Student: The target is an HTH-type transcriptional regulator from Planctomycetota: MASADAAVRDAQDRFIAAWAQMGSAWGIPRTMAEVHALLYIHGEAMNTDDVMARLAVSRGNVSMTLRALVDWGIVFRVHHRGDRKDYFVAEQDVWKLFRTIIRERKKREFDPLLDALRDCRDLGGAARAPAGREHTARVDELLDFIEMVDRISERFISPTGIGLQVAARLLGKVS
The starting design is a 69-residue minibinder: SFYYTFRLLEELRDFFRNGRNPEKALRDFRELLREFEEDRRRNGPSLGDLFFRYLSFLFFIYVVVVANQ

The predicted pose of the binder on its target:
């Protein structure tokens, strides 16, 4: 008697909420995480109106969010014959999905911060005073660690299976 | 501040020293994320937050990948 469709919808809503909750700690905008999670768990292409109805989010917000997801490379536009509306489908290969996300976060967030730290080190080194040398030593210690994270990231991004094994060894050496 | 980054490093060290238990690692990791999120809500952003968010994402992926091999 209880609707199987209602039970599936409830399970999907819990997945979307859980994904959005986890993404919050990683700095992912809530609507972006919700739309992505919906497209992933739904599994079939959805247009903007479908997403709006399912998440009760405005057209403007959904449209901007779908554009961002496509720019990140984790959602793709698809065309349905005889339909003028754009449809969207999420990447279903979990390894490819996470590799793409790591690549994008590295480019957008991590690399600029690493560059800023290198600049900070170079400024302190120019002072030549004891305080400048101590500053440089502290920054160098941090940079050694952060540059190890950079090497691990590159192994995760690698399209070969060897990248996973190398990443595991590098993470094992962080002690 | 890099406080949460160093907290995460302790969880990584524990994972490798204590038998690589993915279930325990994920439980401890989720608790750390909850603490971080509450601290940021209470105290606002800090300079080290991007490193923590990025590193914690990598650690999550690593544990999930290793657990499924």
């Amino acid at each position: 008697m209880a609707s199987a469709d209602a039970a599936v919808r409830d399970a999907q809503d819990r997945f979307i909420a859980a994904w959005a909750q986890m993404g919050s700690a990683w700095g992912i905008p809530r609507t972006m995480a919700e739309v992505h999670a919906l497209l992933y768990i739904h599994g079939e292409a959805m247009n903007t109106d479908d997403v709006m109805a399912r998440l009760a989010v405005s057209r403007g917000n959904v449209s901007m969010t779908l554009r961002a997801l496509v720019d990140w490379g984790i959602v793709f536009r698809v065309h349905h014959r005889g339909d003028r509306k754009d449809y969207f489908v999420a990447e279903q290969d979990v390894w490819k999905l996470f590799r793409t996300i790591i690549r994008e976060r590295k480019k957008r967030e991590f690399d600029p911060l690493l560059d800023a730290l290198r600049d900070c080190r170079d400024l302190g080194g120019a002072a030549r005073a004891p305080a400048g040398r101590e500053h440089t030593a502290r920054v160098d210690e941090l940079l050694d660690f952060i540059e190890m994270v950079d090497r691990i990231s590159e192994r995760f991004i690698s399209p070969t299976g060897i990248g996973l094994q190398v990443a595991a060894r590098l993470l094992g050496k962080v002690s | 501040s890099f406080y949460y980054t160093f907290r995460l490093l302790e969880e990584l060290r524990d994972f490798f020293r204590n038998g690589r238990n993915p279930e325990k690692a994920l439980r401890d990791f989720r608790e750390l994320l909850r603490e971080f999120e509450e601290d940021r809500r209470r105290n606002g952003p800090s300079l080290g937050d991007l490193f923590f968010r990025y590193l914690s994402f990598l650690f999550f992926i690593y544990v999930v990948v290793v657990a499924n091999q």
Where do they meet?

Tutor: The binder's third helix lies along a largely hydrophobic, helical surface that includes target W26, W95, F98, I102, F110, F145 and F156. Its first two helices add contacts on the flanks. Every structure and outcome we discuss is computed, not measured.

Student: Binder Y54, in helix 3, touches target R105, K106, F110 and V149 and hydrogen-bonds to S153. I claim the Y54L variant binds better than the start. Agree or disagree?

Tutor: Disagree; it is predicted to bind worse, so Y54 stays. No reliable pose emerges, but leucine may be too small to replace the ring.

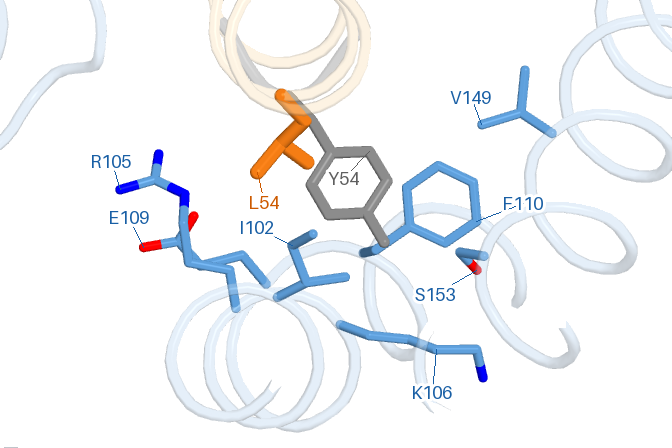
Y54L near target R105, F110 and S153, with the old side chain gray, the new one orange and target residues blue. The close-ups each come from a single predicted structure, whose polar contacts are dashed; the text goes by what most predictions agree on, which may be fewer bonds.

Student: Binder F2, in a loop, touches target L142, while L58 in helix 3 meets target I102 and F156. Would F2I with L58N compromise the hold?

Tutor: Yes, that is the prediction, and both are dropped. The pose is uncertain. A polar amide among hydrophobic neighbours is a plausible cause, though F2I may contribute.

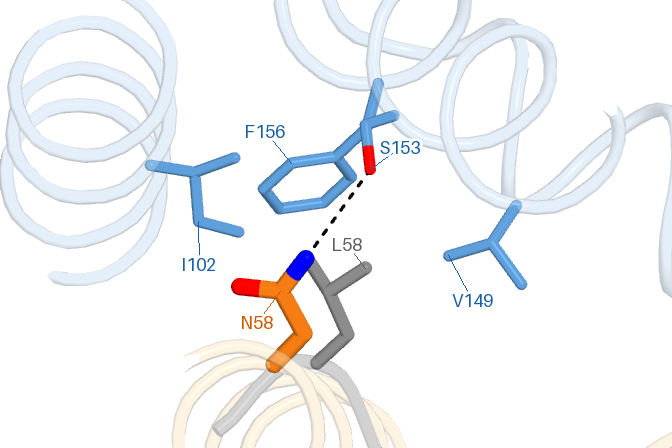
L58N beside target I102, V149, S153 and F156.

Student: Binder F60, in helix 3, rests on target M22 and W26. Does F60W make the association less stable?

Tutor: No, modelled stability is about the same, so F60 remains. Tryptophan also reaches target W19 and F98, but binder F29 loses target W26, perhaps offsetting the gain.

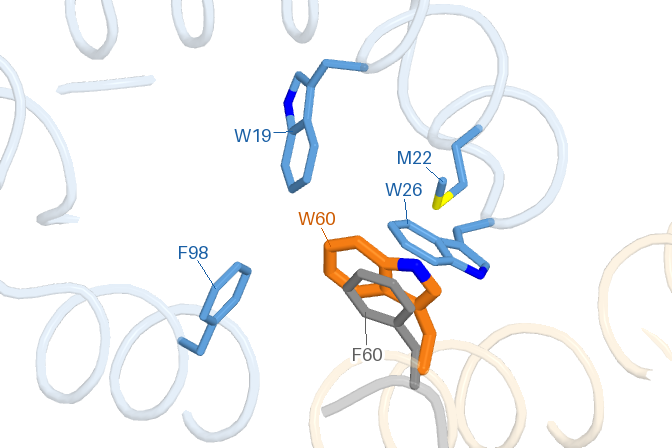
F60W among target W19, M22, W26 and F98.

Student: In helix 3, R53 hydrogen-bonds to the backbone of target A25 and touches W26 and G27. Binder Y54 bonds to target S153, and I61 meets target F98 and F156. Does a design with R53Q, Y54F and I61V retain less affinity than the start?

Tutor: No, it is predicted to hold more, becoming the best design so far. Q53 keeps the backbone bond, V61 keeps both aromatic partners, and F54 loses its hydrogen bond but adds target I102. Smaller side chains may fit more easily, though no single substitution can take the credit.

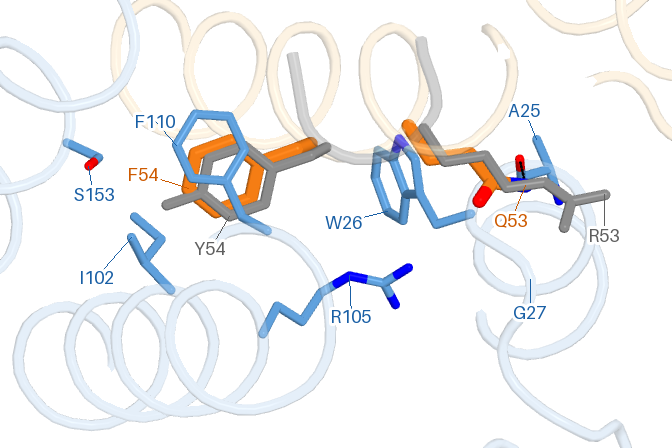
Y54F and R53Q with target A25, W26, I102 and S153.

Student: Binder L55, in helix 3, now only grazes target F145. Which way does L55I shift affinity?

Tutor: Upward, by prediction, and it carries forward. I55 sits against target F145 and V149, so branching nearer the backbone seems to suit this hydrophobic patch.

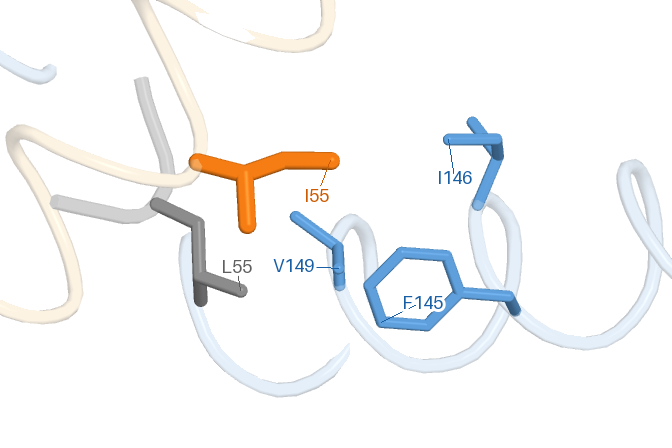
L55I beside target F145, I146 and V149.

Student: Binder F60 touches target M22, W26 and F98. Late in helix 3, V65 meets target W95, which N68 just brushes. True or false: F60V, V65L and N68Y together boost affinity.

Tutor: False; computed affinity goes down, and none is kept. V60 retains only target W26, L65 still meets target W95, and Y68 finds no lasting partner. Removing the ring at 60 probably leaves a gap.

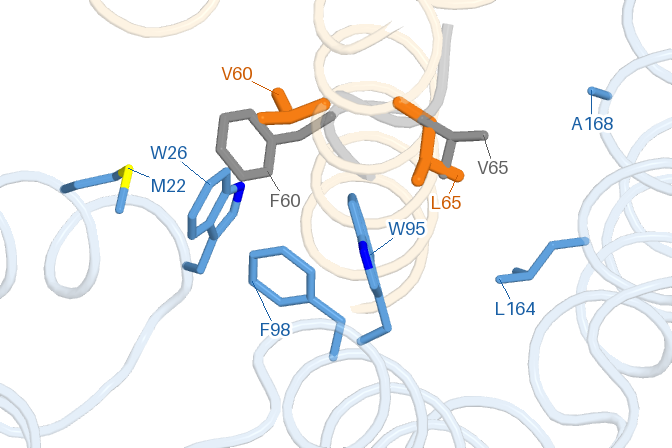
V65L and F60V with target M22, W26, W95 and F98.

Student: Binder L12, in helix 1, touches target F145. In helix 3, S56 hydrogen-bonds to target W26, and L58 meets target I102, S153 and F156. My claim is that L12V, S56I and L58S make a better binder. Do you agree?

Tutor: I disagree; predicted binding is far worse, so all are discarded. There is no trustworthy pose to read. Isoleucine cannot make serine's side-chain hydrogen bond, and the other substitutions remove hydrophobic bulk, so any could contribute.

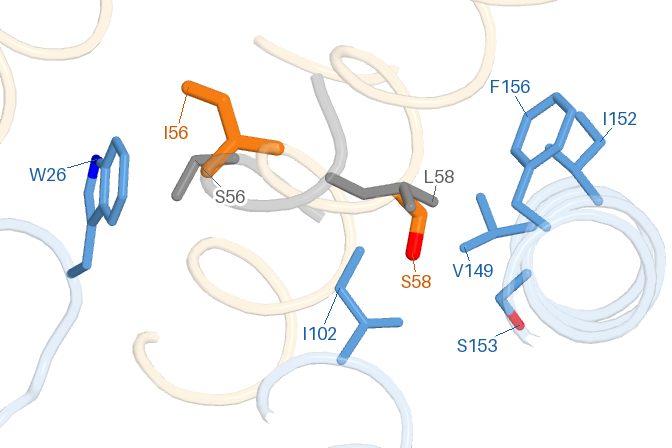
L58S and S56I near target W26, I102, S153 and F156.

Student: Binder F54 lies against target I102, R105, K106, F110, V149 and S153, and V65 against target W95. Would F54Y with V65Y loosen the hold?

Tutor: Unlikely; the hold is expected to tighten, and both carry forward. Y54 regains the hydrogen bond to target S153, while Y65 spans target W95, L164 and Q165. The restored bond, the longer reach or both could explain it.

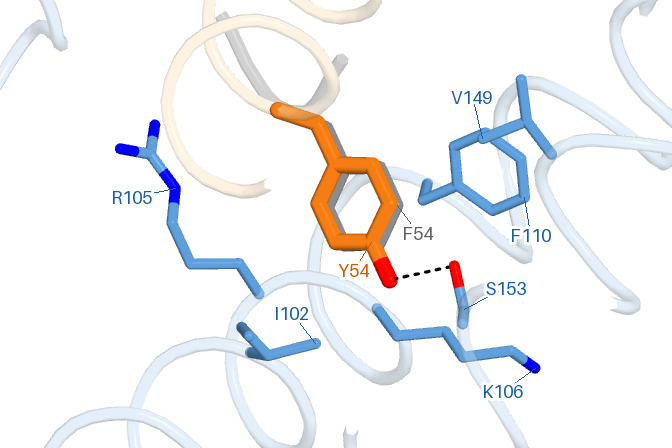
F54Y among target R105, K106, F110 and S153.

Student: Binder V61 sits on target F98 and F156. Does V61R destabilize the association?

Tutor: Yes, the modelled association is far less stable, so valine stays. Arginine touches target W95, F98 and L164 but leaves F156. Burying a long, charged side chain in this hydrophobic pocket is probably costly.

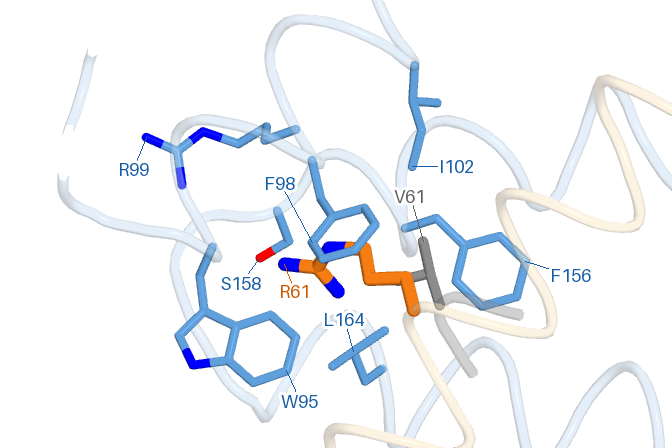
V61R with target W95, F98, F156 and L164.

Student: Binder R30, in helix 2, has no regular target partner. V61 meets target F98 and F156, and Y65 meets target W95, L164 and Q165. Do R30E, V61L and Y65V leave less affinity?

Tutor: Yes, far less is predicted, and none survives. E30 stays out of contact, L61 adds target I102, V65 loses target Q165, and binder V64 loses target W95. Crowding at 61 or the missing ring at 65 may be responsible, though the charge reversal could matter too.

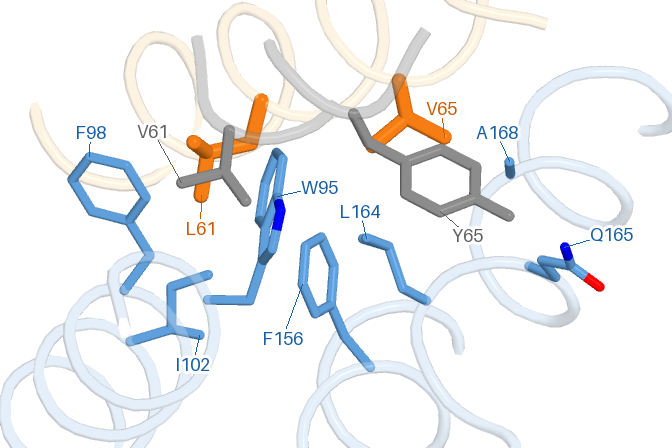
V61L and Y65V near target W95, F98, I102 and Q165.

Student: Binder L58 touches target I102 and F156. Predict the direction in which L58Q moves affinity.

Tutor: Sharply downward in the predictions, so leucine remains. Glutamine keeps target I102 and hydrogen-bonds to S153, but loses F156. Binder Y54 and I55 also lose hydrophobic contacts. The new bond apparently cannot repay burying a polar group, which fits the designs containing L58N and L58S.

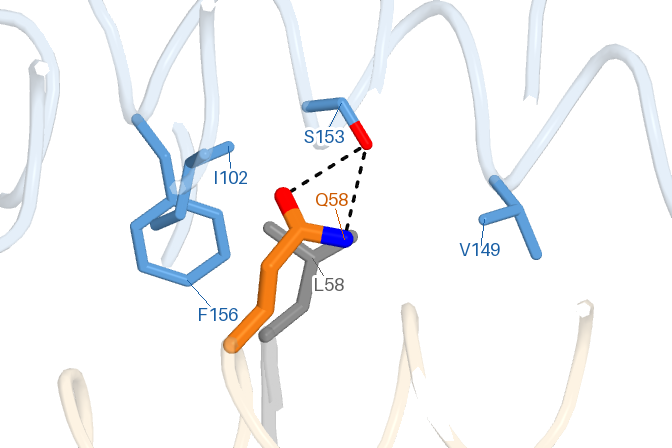
L58Q beside target I102, S153 and F156.

Student: Binder Q53 bonds to the backbone of target A25 and touches W26. Y62, also in helix 3, meets target F156, A168 and L171, and Y65 spans target W95, L164 and Q165. True or false: Q53R, Y62F and Y65V raise affinity.

Tutor: False; expected affinity falls, and the set is dropped. R53 adds a bond to the backbone of target S24, but binder E37 loses its bond to that serine. F62 loses target F156, and V65 keeps only target W95. The losses may outweigh the gain, but the blame cannot be divided.

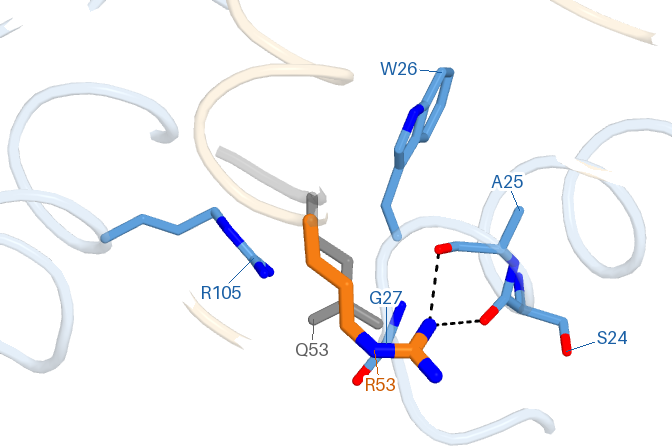
Q53R near target S24, A25, W26 and G27.

Student: Binder F51, early in helix 3, touches target F110, L113 and I146. I claim F51L beats the best design so far. Agree or disagree?

Tutor: Agree; it is predicted to bind better and is kept. Leucine holds target L113 and I146, while binder L50 loses target L113. These contacts don't explain the improvement.

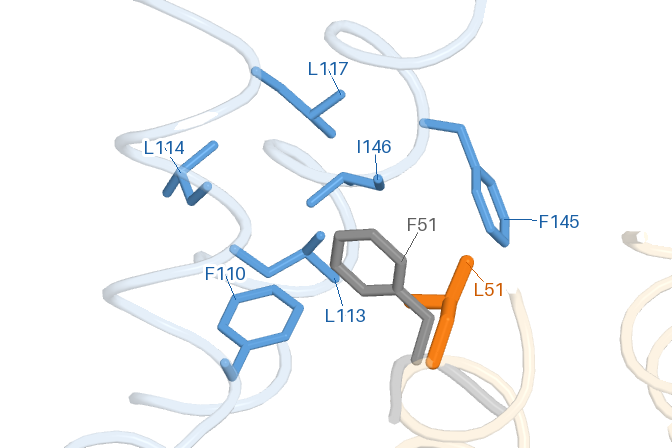
F51L among target F110, L113 and I146.

Student: Binder L33, in helix 2, touches target M22, A25 and W26. L51 meets target L113 and I146, and Y65 meets target W95 and L164. Would L33Y, L51V and Y65F compromise the hold?

Tutor: Yes, the predicted hold is far weaker, so none is adopted. Y33 hydrogen-bonds to target S24 but leaves M22 and W26. V51 keeps only target I146, and F65 trades target L164 for V94 and F98. Lost hydrophobic packing at several places is a likely cause.

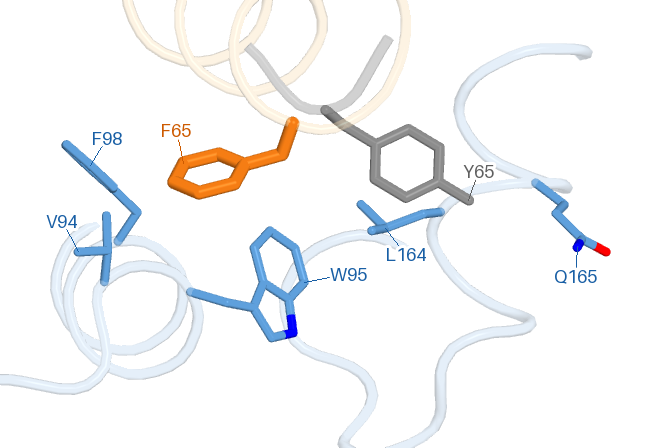
Y65F with target V94, W95, F98 and L164.

Student: Binder Y62 rests on target F156, A168 and L171. Does Y62F alone make the association less stable?

Tutor: No, it is computed to be more stable, and F62 carries forward. The ring keeps the same partners, which, being nonpolar, may prefer it without a hydroxyl. That suggests Q53R or Y65V causes the loss when Y62F accompanies them.

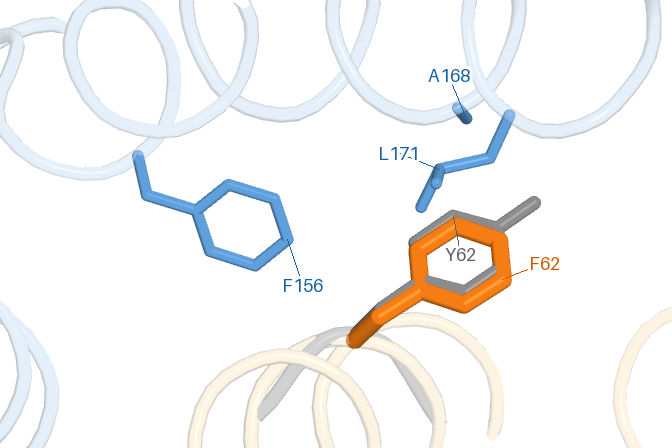
Y62F beside target F156, A168 and L171.

Student: Binder R20 and L47 sit in loops, neither consistently touching the target. Does a design with R20F and L47I retain less affinity?

Tutor: Yes, it is predicted to retain less, so both are dropped. Neither new side chain settles on the target. Binder F29 loses target M22 and binder F36 loses target A25, hinting at an indirect shift, but the cause is unclear.

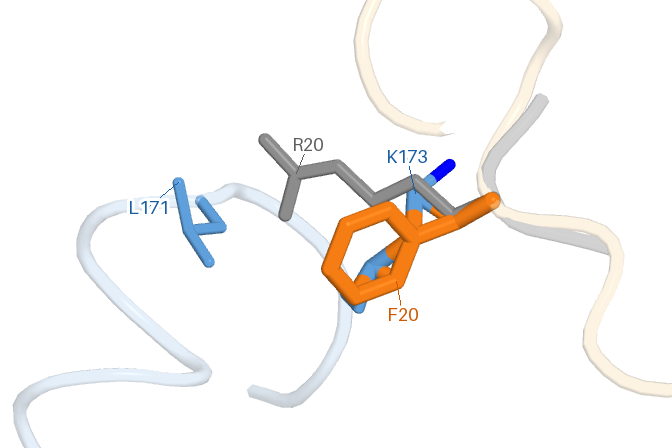
R20F near target L171 and K173, with the old binder laid onto the new pose.

Student: Binder F16, in helix 1, touches target L171, G172 and S175. In which direction does F16I shift affinity?

Tutor: Neither; modelled affinity is about unchanged, and F16 stays. Isoleucine keeps target L171 and G172, while binder R17 bonds to the backbone of target S175. A ring seems dispensable here.

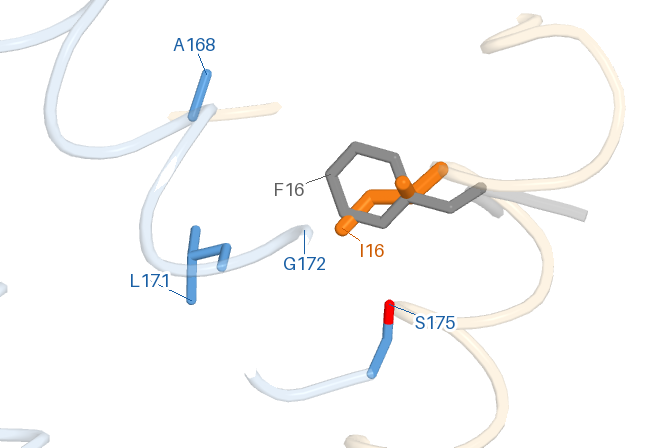
F16I beside target L171, G172 and S175.

Student: Take that same F16 on target L171, G172 and S175, and the unengaged binder R20 and L47. True or false: combining F16I, R20F and L47I boosts affinity.

Tutor: False; predicted affinity goes down, and the combination is set aside. I16 moves to target V174, F20 takes up target L171, and I47 remains free. Helix 2 again loses contacts with target M22 and A25, suggesting that the loop pair is the liability.

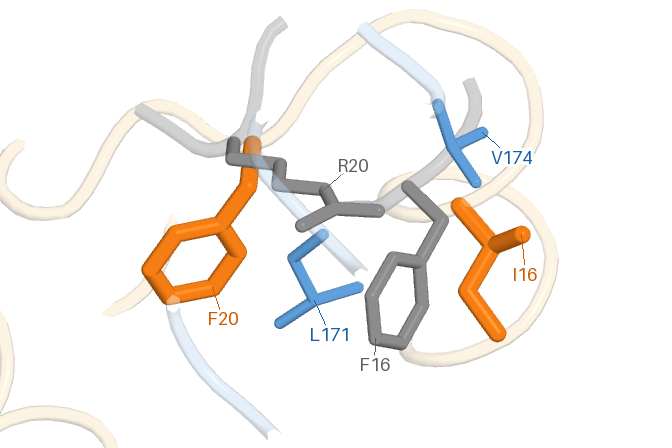
F16I and R20F near target L171 and V174, with the old binder laid onto the new pose.

Student: Which design is best overall?

Tutor: The one carrying F51L, R53Q, L55I, I61V, Y62F and V65Y, with tyrosine restored at 54. It is predicted to bind far better than the start, with a confidently modelled interface. Its sequence is: SFYYTFRLLEELRDFFRNGRNPEKALRDFRELLREFEEDRRRNGPSLGDLLFQYISFLFFVFVVYVANQ

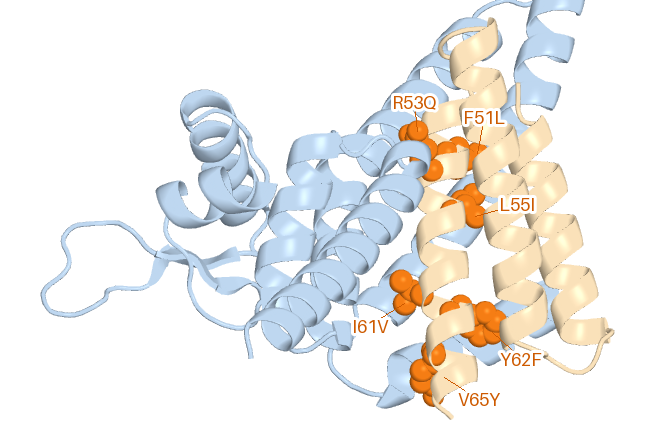
The whole final complex, with the target pale blue, the binder pale orange and side chains that differ from the start as orange spheres.

Student: What does this target want from a binder?

Tutor: The predictions favor a third helix with a closely fitted hydrophobic face. That means leucine at 51, isoleucine at 55 against target F145 and V149, leucine at 58 against target I102 and F156, and probably compact valine at 61. They favor aromatic rings at 54 and 60, phenylalanine at 62 and, judging only from combined substitutions, tyrosine at 65 over target W95 and L164.

Around that core, binder E37, Q53, Y54 and S56 supply hydrogen bonds to target S24, A25, S153 and W26, respectively. The predictions argue against polar side chains at 58, arginine at 61, small aliphatic replacements for the rings at 54, 60 and 65, and the paired loop substitutions at 20 and 47. They also favor keeping hydrophobic packing over trading it for a new hydrogen bond.